A nanobody against a Legionella isomerase

A tyrosine sits beside a proline in a loop of 5-carboxymethyl-2-hydroxymuconate Delta-isomerase from Legionella, offering a binder both an aromatic face and a hydroxyl group. The surrounding site includes a pair of asparagines, a loop bearing an isoleucine and a lysine, and the end of a helix.

The target sequence: MPLIILEYSNNIYPTPDIKAFFAKIHQLLEKELPTQLSSCKSRCVVHDSFYIGDGSIKNAFTHLAIKIMPGRTVEKKQQVLKEVMDIMNEFFQRYEGSMNLQKSVELMDLDVHYLKDFKSA

The starting nanobody (VHH): QVQLVESGGGLVQAGGSLRLSCAASGSVSSIFIMGWYRQAPGKERELVAAIILENGRTYYADSVKGRFTISRDNAKNTVYLQMNSLKPEDTAVYYCAAHLRGTKEDYWGQGTQVTVSS

Co-folded model of the target and the binder:
């Protein structure tokens, strides 16, 4: 069920190792929510058009949105968010020496009107 | 250390064109992004255009999109700003900037005046 979307401005260079990043996010969610590894689906959007703060080209962003099935406590969600941010820092810290990089993470419940293709016997 | 020398400014009538040049010298291998900023009297300095030197990706302020073009000559460590369809609002001092890899330290040229008359 986890739907994971990473977005960042294309002034981040060299390109981050997105597959390694998502693999680590998936392992964290499998362990800590918990969830099934096979249910985690991640995608990345790199933005060619952006404007951040005062518009300086050194301003960059990265944002991770995670949608999960409802039912976890506020405390569990806060714990997971903290651990997800640690992974964000691990992968994106390398750009902070050159850029004014802002990082953010949000964890949301999926809408009650969520349907996936389900093959149950 | 990086030194930046701008050239190409001047006086031009509205609708006209100018081409600015910025030549970089010194420790040029550390330069990550080069760009043009401008400052009109009484206003804050604003980004006009920038280019990532390794991959050639470009960025433009909305106010100049479609009129200005930034380009680079890698062999000469020089960036250019082609300014077409100039307006009186483009009147400013234009500064070349070099943004270095691995530090937030930046280098700036002395500026070149662009004046667009009606």
């Amino acid at each position: 069920m986890p739907l994971i979307i990473l977005e960042y401005s294309n002034n981040i260079y060299p390109t981050p190792d997105i597959k390694a990043f998502f693999a680590k996010i998936h392992q964290l969610l499998e362990k800590e929510l918990p969830t099934q590894l096979s249910s985690c689906k991640s995608r990345c959007v790199v933005h060619d058009s952006f404007y951040i703060g005062d518009g300086s080209i050194k301003n960059a962003f990265t944002h991770l949105a995670i949608k999960i099935m409802p039912g976890r406590t506020v405390e569990k969600k806060q714990q997971v968010l903290k651990e997800v941010m640690d992974i964000m820092n691990e992968f994106f810290q390398r750009y902070e020496g050159s850029m004014n990089l802002q990082k953010s993470v949000e964890l949301m419940d999926l809408d009650v009107h969520y349907l996936k293709d389900f093959k149950s016997a | 250390q990086v030194q930046l020398v701008e050239s190409g400014g001047g006086l031009v009538q509205a609708g006209g064109s100018l081409r600015l040049s910025c030549a970089a010298s010194g420790s040029v291998s550390s330069i990550f992004i080069m760009g043009w900023y401008r400052q009109a009297p009484g206003k804050e300095r604003e980004l006009v255009a920038a280019i990532i030197l390794e991959n050639g990706r470009t960025y433009y302020a909305d106010s100049v999109k479609g009129r200005f073009t930034i380009s680079r000559d890698n062999a000469k460590n020089t960036v250019y700003l082609q300014m077409n369809s100039l307006k009186p609002e483009d009147t400013a001092v234009y500064y070349c900037a070099a943004h270095l890899r691995g530090t937030k330290e930046d280098y700036w040229g002395q500026g070149t005046q662009v004046t667009v008359s009606s």

Nothing here is measured in a laboratory: the structures are computed, and each effect is judged from the predicted interface. Residues are numbered sequentially along each chain, not by an antibody scheme. Each mutant is made from the working design, the best so far, and compared with it.

H99V renders the binder neither more nor less potent in predicted binding. His99 of the binder's CDR3 lies against target Lys58, and valine does the same, which suggests that this contact does not need the imidazole ring. Elsewhere, binder Arg57 loses its hydrogen bond to the backbone of target Asn10. The starting sequence remains the working design.

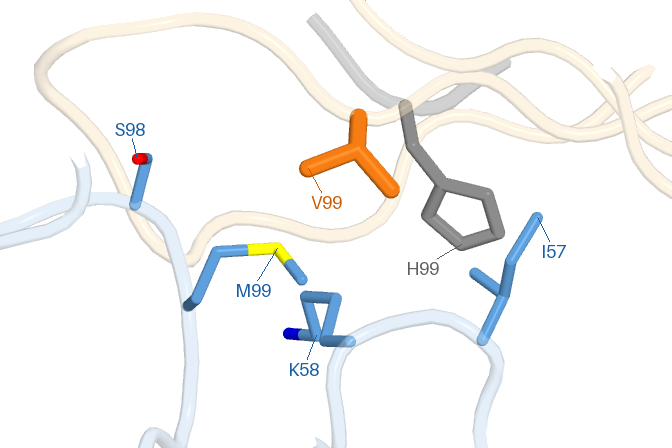
H99V beside target Ile57, Lys58, Ser98 and Met99, with the old side chain in gray, the new one in orange and target residues in blue. Each close-up shows one of several predicted models, with close polar atoms joined by dashes; the text goes by what most predictions agree on, which may be fewer bonds.

The expected effect of H99V, G102N and E105P on affinity is detrimental. In the working design's CDR3, His99 meets target Lys58, the Gly102 backbone hydrogen-bonds to target Ser98, and Glu105 has no steady partner. The mutant cannot be placed reliably on the target and is set aside. Removing a glycine and adding a proline could restrict the shapes open to the loop, but neither replacement is tested alone.

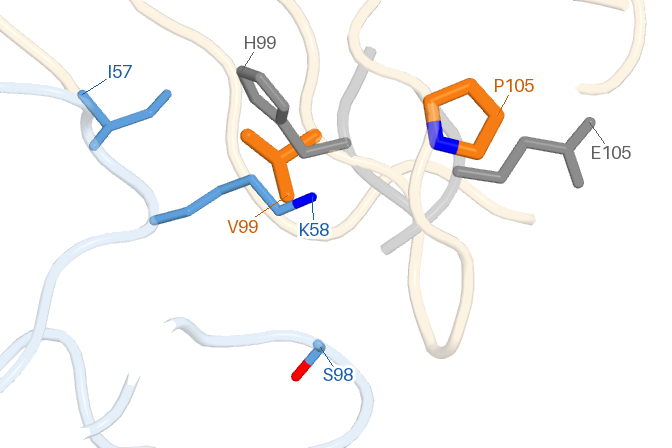
H99V and E105P, with target Ile57, Lys58 and Ser98.

For binding to the target, F32L is predicted to be inconsequential. Phe32 in CDR1 rests against target Tyr13, the loop tyrosine, and target Met99. The smaller leucine only grazes target Tyr13 and Ser98. The ring's closer contact appears dispensable in this setting, but with nothing gained, Phe32 stays.

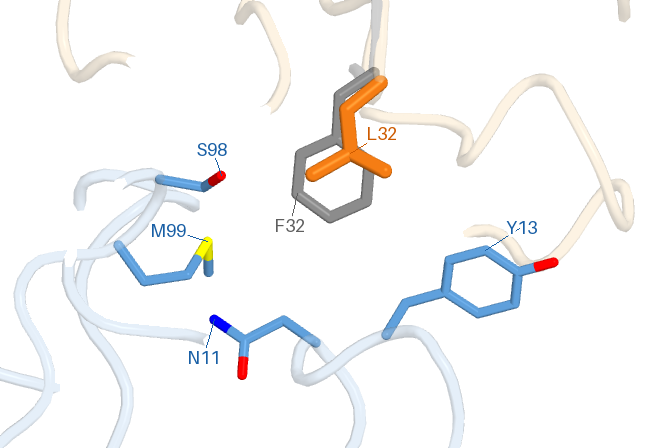
F32L, with target Asn11, Tyr13, Ser98 and Met99.

In terms of modelled binding, A50I, I52S, R101D and K104I make the binder inferior to the working design. Beforehand, Ala50 of CDR2 sits against target Ile57, while binder Ile52 brushes target Asn11 and binder Arg101 brushes target Tyr13 and Ser98. Lys104 of CDR3 hydrogen-bonds to target Asn100 and, through its backbone, to target Lys58. The mutant has no dependable bound structure and is dropped. Crowding at position 50 and the loss of positive charge from CDR3 are both possible causes.

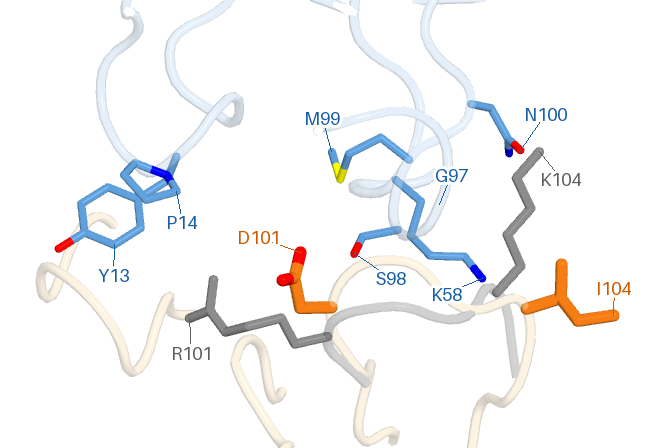
K104I and R101D, with the mutant laid onto the earlier design's pose near target Tyr13, Lys58, Ser98 and Asn100.

The combination of N55I, G102N and T103D is a predicted improvement. Asn55 in CDR2 hardly reaches target Tyr13, whereas isoleucine settles against it, a natural pairing of a hydrocarbon side chain with an aromatic ring. In CDR3, Asn102 and Asp103 preserve the backbone hydrogen bonds to target Ser98 and Gly97, respectively. Binder Lys104 trades its hydrogen bond with target Asn100 for one with the backbone of target Glu96. The new nonpolar contact is a plausible explanation, although the credit belongs to the set, and all three replacements enter the working design.

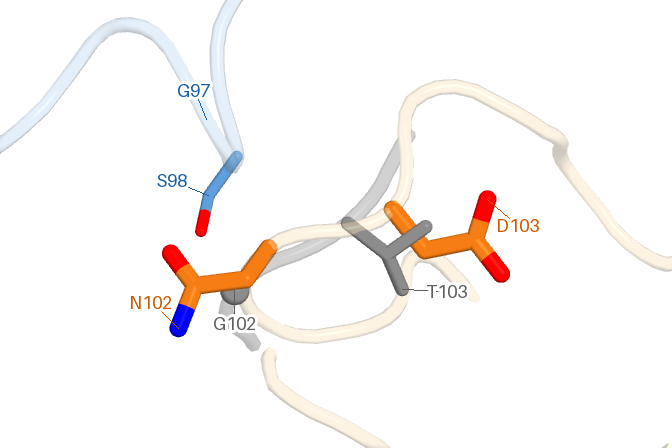
G102N and T103D, with target Gly97 and Ser98.

With I55N, D103S and E105T, the binder ranks below the working design in predicted binding. The mutant gives up the isoleucine that lies on target Tyr13. It also removes two acidic side chains from CDR3, those of Asp103, whose backbone bonds to target Gly97, and Glu105, which has no regular contact. Its position on the target is uncertain, so a role for the lost isoleucine is only an inference. None of the replacements is kept.

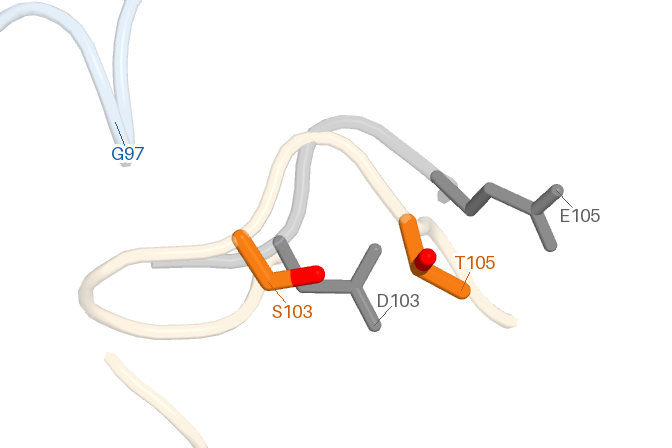
D103S and E105T, with target Gly97.

Y59Q is predicted to render the binder far less potent. Tyr59 in CDR2 lies against target Asn10, Asn11, Phe50 and Ile57, and hydrogen-bonds to the backbone of that Asn10. With glutamine, no convincing complex emerges. Glutamine can form hydrogen bonds but lacks a broad, rigid ring, which is probably what lets tyrosine span this partly polar, partly hydrophobic patch. Tyr59 is retained.

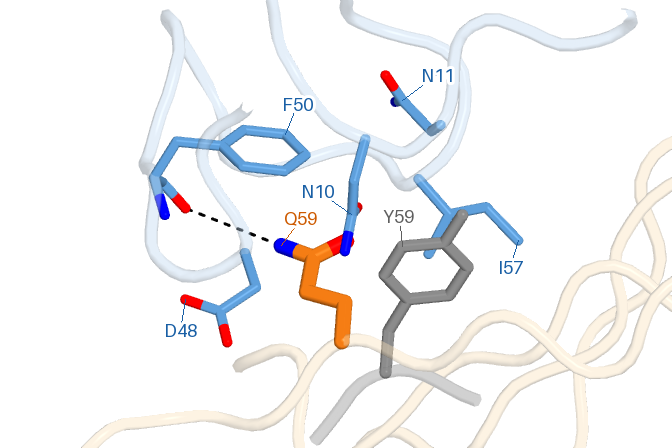
Y59Q, with target Asn10, Asn11, Phe50 and Ile57.

The computed effect of F32L and R101F on affinity is beneficial. Arg101 in CDR3 only skims target Ser98, while phenylalanine in its place lies against target Tyr13. In CDR1, leucine loosens the contacts that Phe32 makes with target Tyr13, Ser98 and Met99, and binder His99 also draws away from target Ile57. Since F32L alone is neutral in the starting design, the new aromatic pairing at position 101 is the likelier source of the gain, though it is not tested separately. Both replacements are carried forward.

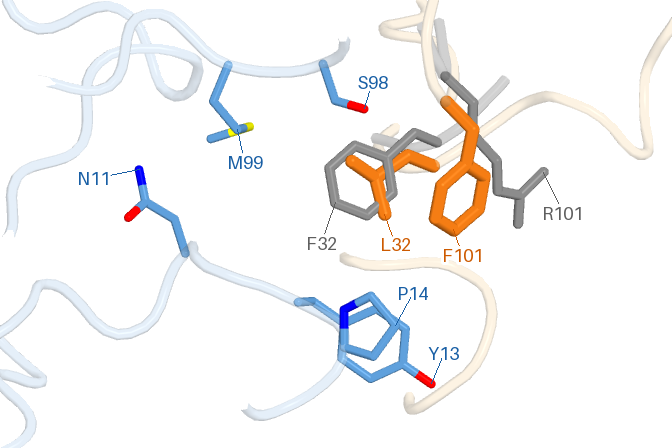
F32L and R101F, with target Tyr13, Pro14, Ser98 and Met99.

For binding to the target, A50M with N102S is predicted to be very harmful. Binder Ala50 meets target Ile57 with just a methyl group, and the backbone of binder Asn102 bonds to target Ser98. The mutant finds no well-defined placement and is discarded. Methionine, like isoleucine before it, may be too large for position 50, but both come with other changes, and serine could also disturb CDR3.

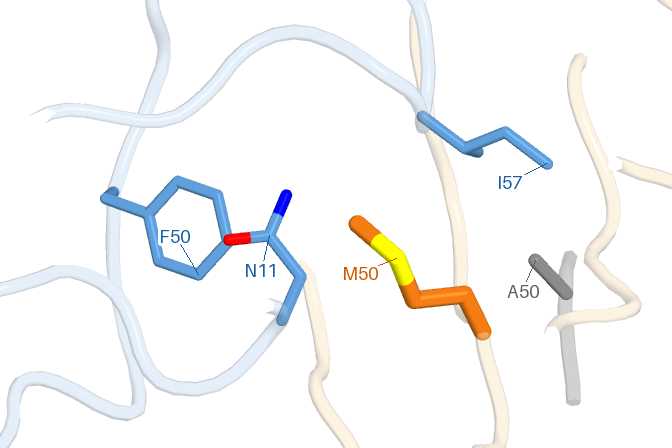
A50M, with target Asn11, Phe50 and Ile57.

In terms of expected binding, E54Y and Y59K leave the binder far inferior to the working design. In CDR2, Glu54 touches and hydrogen-bonds to target Tyr13, while Tyr59 bonds to target Asn10 and covers the patch around target Phe50. The mutant's contacts cannot be assigned with confidence. A flexible, charged lysine is presumably a poor substitute for the ring, in keeping with Y59Q, and the effect of E54Y remains unknown. Neither is adopted.

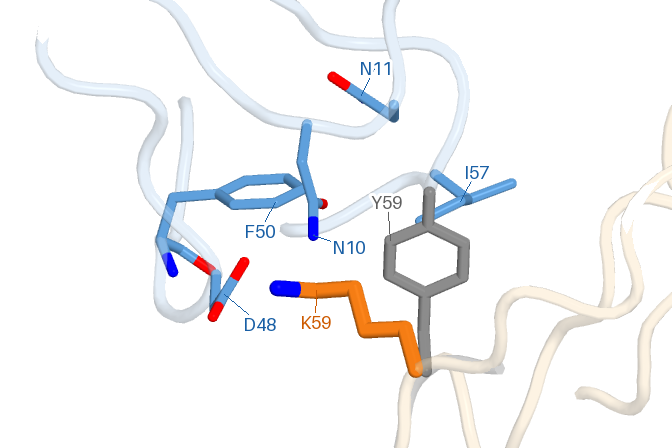
Y59K, with the mutant laid onto the earlier design's pose near target Asn10, Asn11, Phe50 and Ile57.

F101W is modelled as an improvement. Phenylalanine at this CDR3 position contacts target Tyr13, and tryptophan keeps that contact while extending to target Pro14. Proline rings pair well with aromatic faces, so the larger indole probably helps by covering both neighbors at once. Trp101 joins the working design.

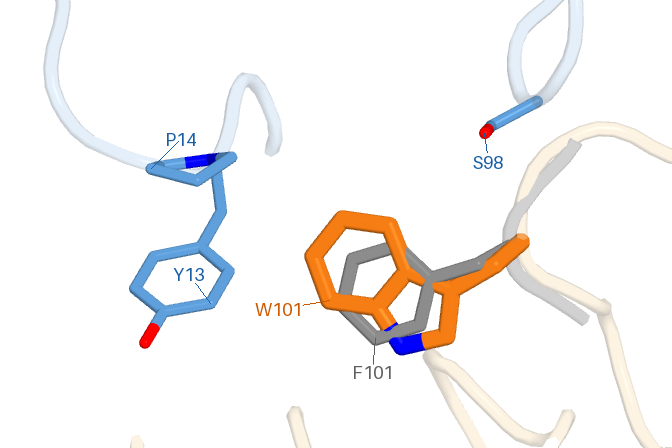
F101W, with target Tyr13, Pro14 and Ser98.

With L32Y, I55N and W101R, the binder is expected to rank far below the working design. All three positions face target Tyr13: binder Leu32 lightly, and binder Ile55 and Trp101 closely. No trustworthy pose is found for the mutant, which is rejected. Returning to polar side chains at positions 55 and 101 plausibly strips away the tyrosine's nonpolar cover, though L32Y may contribute as well.

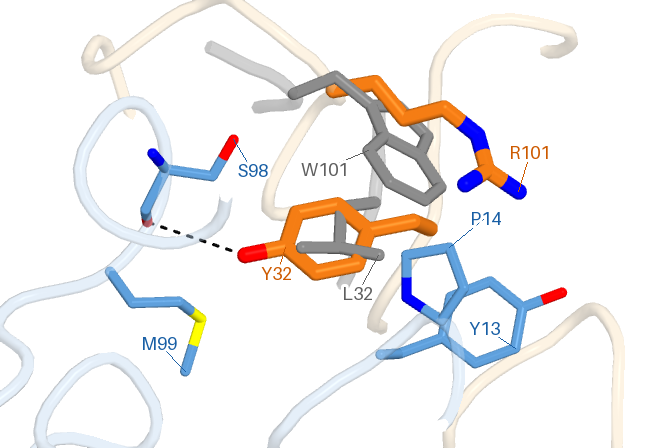
L32Y and W101R, with target Tyr13, Pro14, Ser98 and Met99.

L53I leaves the binder's predicted potency about where it is. Neither leucine nor isoleucine at this CDR2 position makes a lasting contact with the target, so exchanging the isomers presumably changes little at the interface. The working design keeps Leu53.

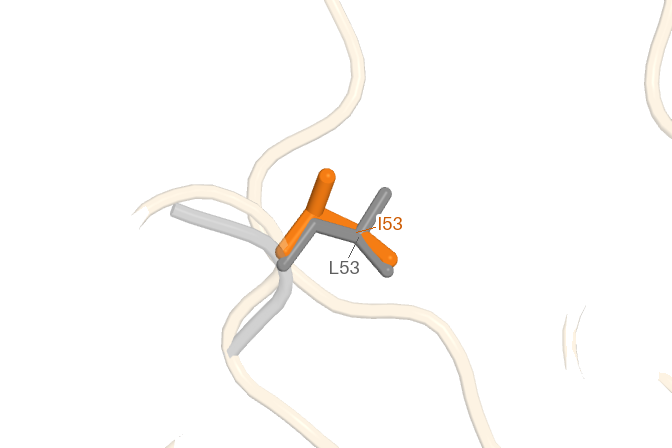
L53I, with no target residue close enough to be drawn.

The predicted effect of N102L on affinity is strongly detrimental. The backbone of binder Asn102 hydrogen-bonds to target Ser98, but leucine loses that bond and makes only glancing contact with target Gly97. Glycine and asparagine, which both support the bond, readily adopt backbone angles that are unfavorable for leucine. The side chain may therefore matter through the shape it allows CDR3 to take. Asn102 stays.

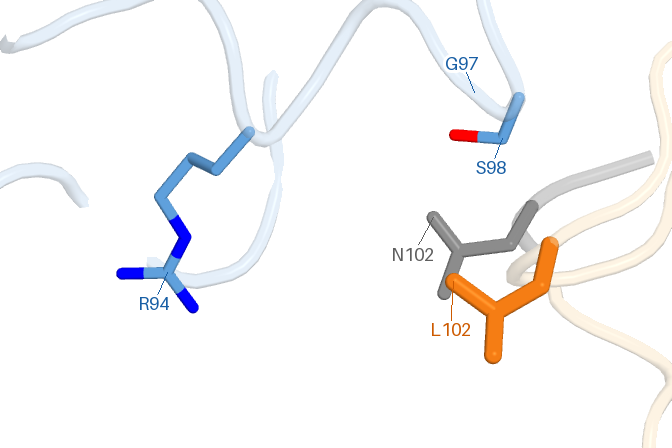
N102L, with target Arg94, Gly97 and Ser98.

For binding to the target, L32F, M34T, H99V and E105D are together computed to be beneficial. The restored Phe32 closes onto target Tyr13 and Met99. Binder Val99 fits against target Lys58 and Ser98, where histidine only brushes target Ile57 and Lys58. Binder position 34 still has no steady target contact, and position 105 remains at the fringe of target Lys58.

The rest of CDR3 adjusts too. The Leu100 backbone gains a hydrogen bond to target Ser98, and Lys104 gains a main-chain bond with target Gly97 and contact with target Ser98, while releasing target Glu96. Binder Asp106 loses its packing against target Lys58, though the two form a salt bridge. The exchanges at positions 32 and 99 are each neutral in the starting design, so the gain may depend on context and cannot be assigned to one replacement. All four pass into the working design.

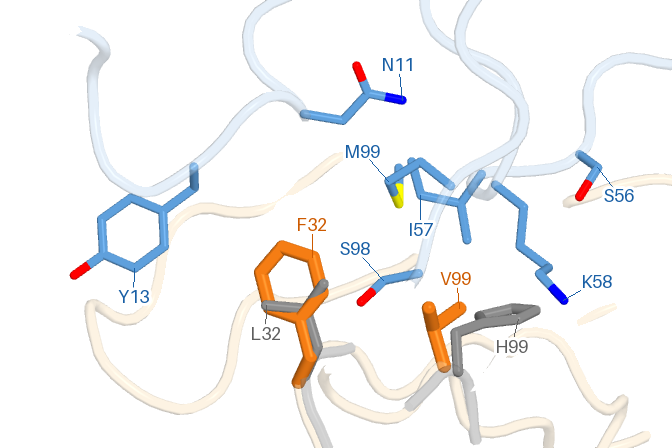
H99V and L32F, with target Tyr13, Ile57, Lys58, Ser98 and Met99.

In terms of predicted binding, I33F, E54Q, Y59I and D106Q make the binder greatly inferior to the working design. Each alters an interface residue: binder Ile33 meets target Ile57, binder Glu54 meets target Tyr13, binder Tyr59 holds the patch around target Asn10, and binder Asp106 pairs with target Lys58. The mutant yields no reliable complex and is not kept. Losing Tyr59 could be sufficient, so little can be concluded about the other replacements.

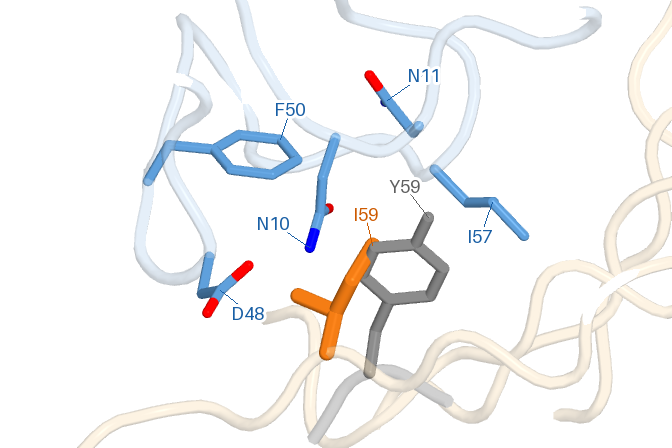
Y59I, with target Asn10, Asn11, Phe50 and Ile57.

R57N is expected to be a large setback. Arg57 in CDR2 hydrogen-bonds to the backbone of target Asn10, a residue that the shorter asparagine scarcely reaches. Binder Tyr59 also loses its hydrogen bonds to that residue, and binder Phe32 leaves target Tyr13. New contacts appear, from binder Tyr37, Thr58 and Lys65 to target Ile57, Asn10 and Ser49 respectively, but do not compensate. The pattern suggests that arginine's reach helps to seat the whole binder, and Arg57 is retained.

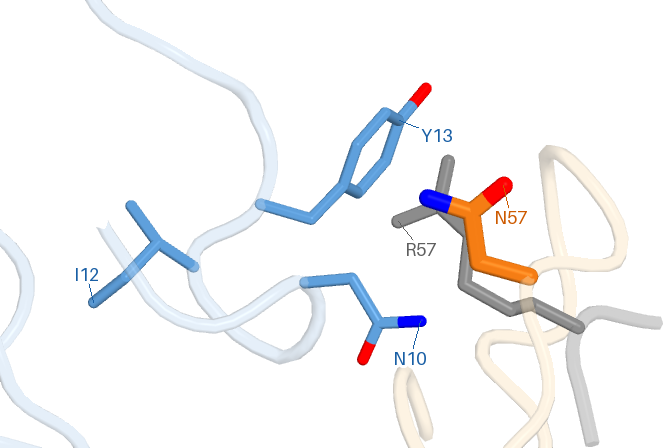
R57N, with target Asn10, Ile12 and Tyr13.

With I55V, Y59G, V99I and N102D, the binder falls far below the working design in computed binding. The replacements trim the side chain on target Tyr13, delete the ring beside target Asn10 and Phe50, add bulk against target Lys58 and Ser98, and put a charge on a residue whose backbone bonds to that serine. The resulting pose is too uncertain to interpret. Loss of binder Tyr59 is again a likely cause, without being isolated, and the working design is unchanged.

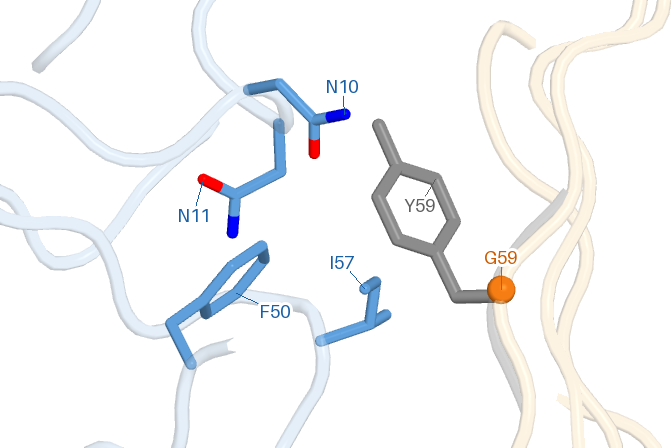
Y59G, with the mutant laid onto the earlier design's pose near target Asn10, Asn11, Phe50 and Ile57.

D106F renders the binder less potent in modelled binding. Asp106 in CDR3 forms a salt bridge with target Lys58, and phenylalanine lies against the lysine without answering its charge. Binder Phe32 and Arg57 gain contact with target Ser98 and Asn10, respectively, while binder Lys104 loses its packing against that serine. Charge pairing appears to be worth more here than added nonpolar surface, and Asp106 stays.

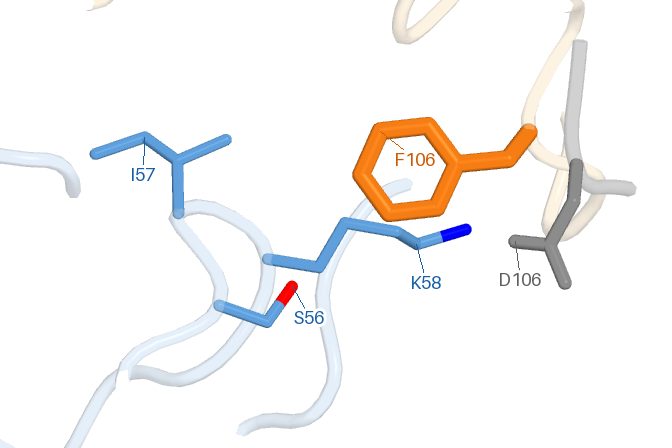
D106F, with target Ser56, Ile57 and Lys58.

The best design overall is the one formed by adding L32F, M34T, H99V and E105D. It differs from the start by M34T, N55I, H99V, R101W, G102N, T103D and E105D. Its predicted binding is far better than that of the starting nanobody, and its interface is modelled with confidence.

Its sequence: QVQLVESGGGLVQAGGSLRLSCAASGSVSSIFITGWYRQAPGKERELVAAIILEIGRTYYADSVKGRFTISRDNAKNTVYLQMNSLKPEDTAVYYCAAVLWNDKDDYWGQGTQVTVSS

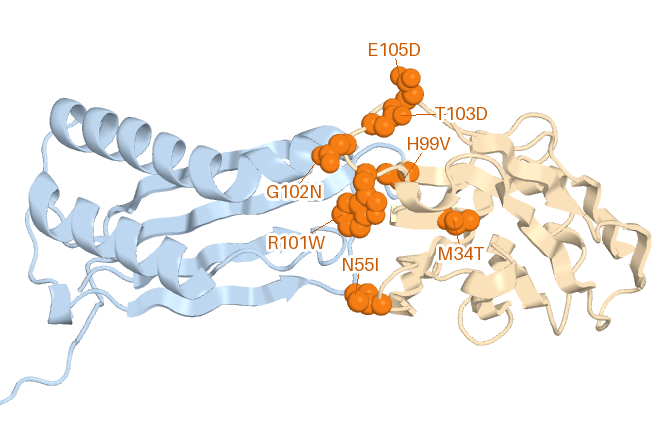
The whole final complex, with the target in pale blue, the binder in pale orange and the side chains that differ from the start as orange spheres.

Against this target, the predictions favor a binder that surrounds target Tyr13 with aromatic and aliphatic surface. Binder Trp101, which also covers target Pro14, has the clearest support, and binder Phe32, Ile52, Glu54 and Ile55 complete the enclosure, with leucine tolerated at position 32. Around target Asn10, they favor the long hydrogen-bond donor of binder Arg57 and the ring of binder Tyr59. Target Ile57 rests among binder Ile33, Leu47, Ala50 and Tyr59, with the binder's framework Tyr37 bonding to its backbone.

In CDR3, the predictions favor a loop whose backbone can hydrogen-bond to target Gly97 and Ser98, with asparagine at binder position 102 and aspartate at 106 to pair with target Lys58. The binder changes to avoid are replacing Tyr59, shortening Arg57, placing leucine at 102 and trading the charge at 106 for a ring. On weaker evidence, drawn only from combined replacements, the predictions also favor keeping binder position 50 small and position 55 nonpolar.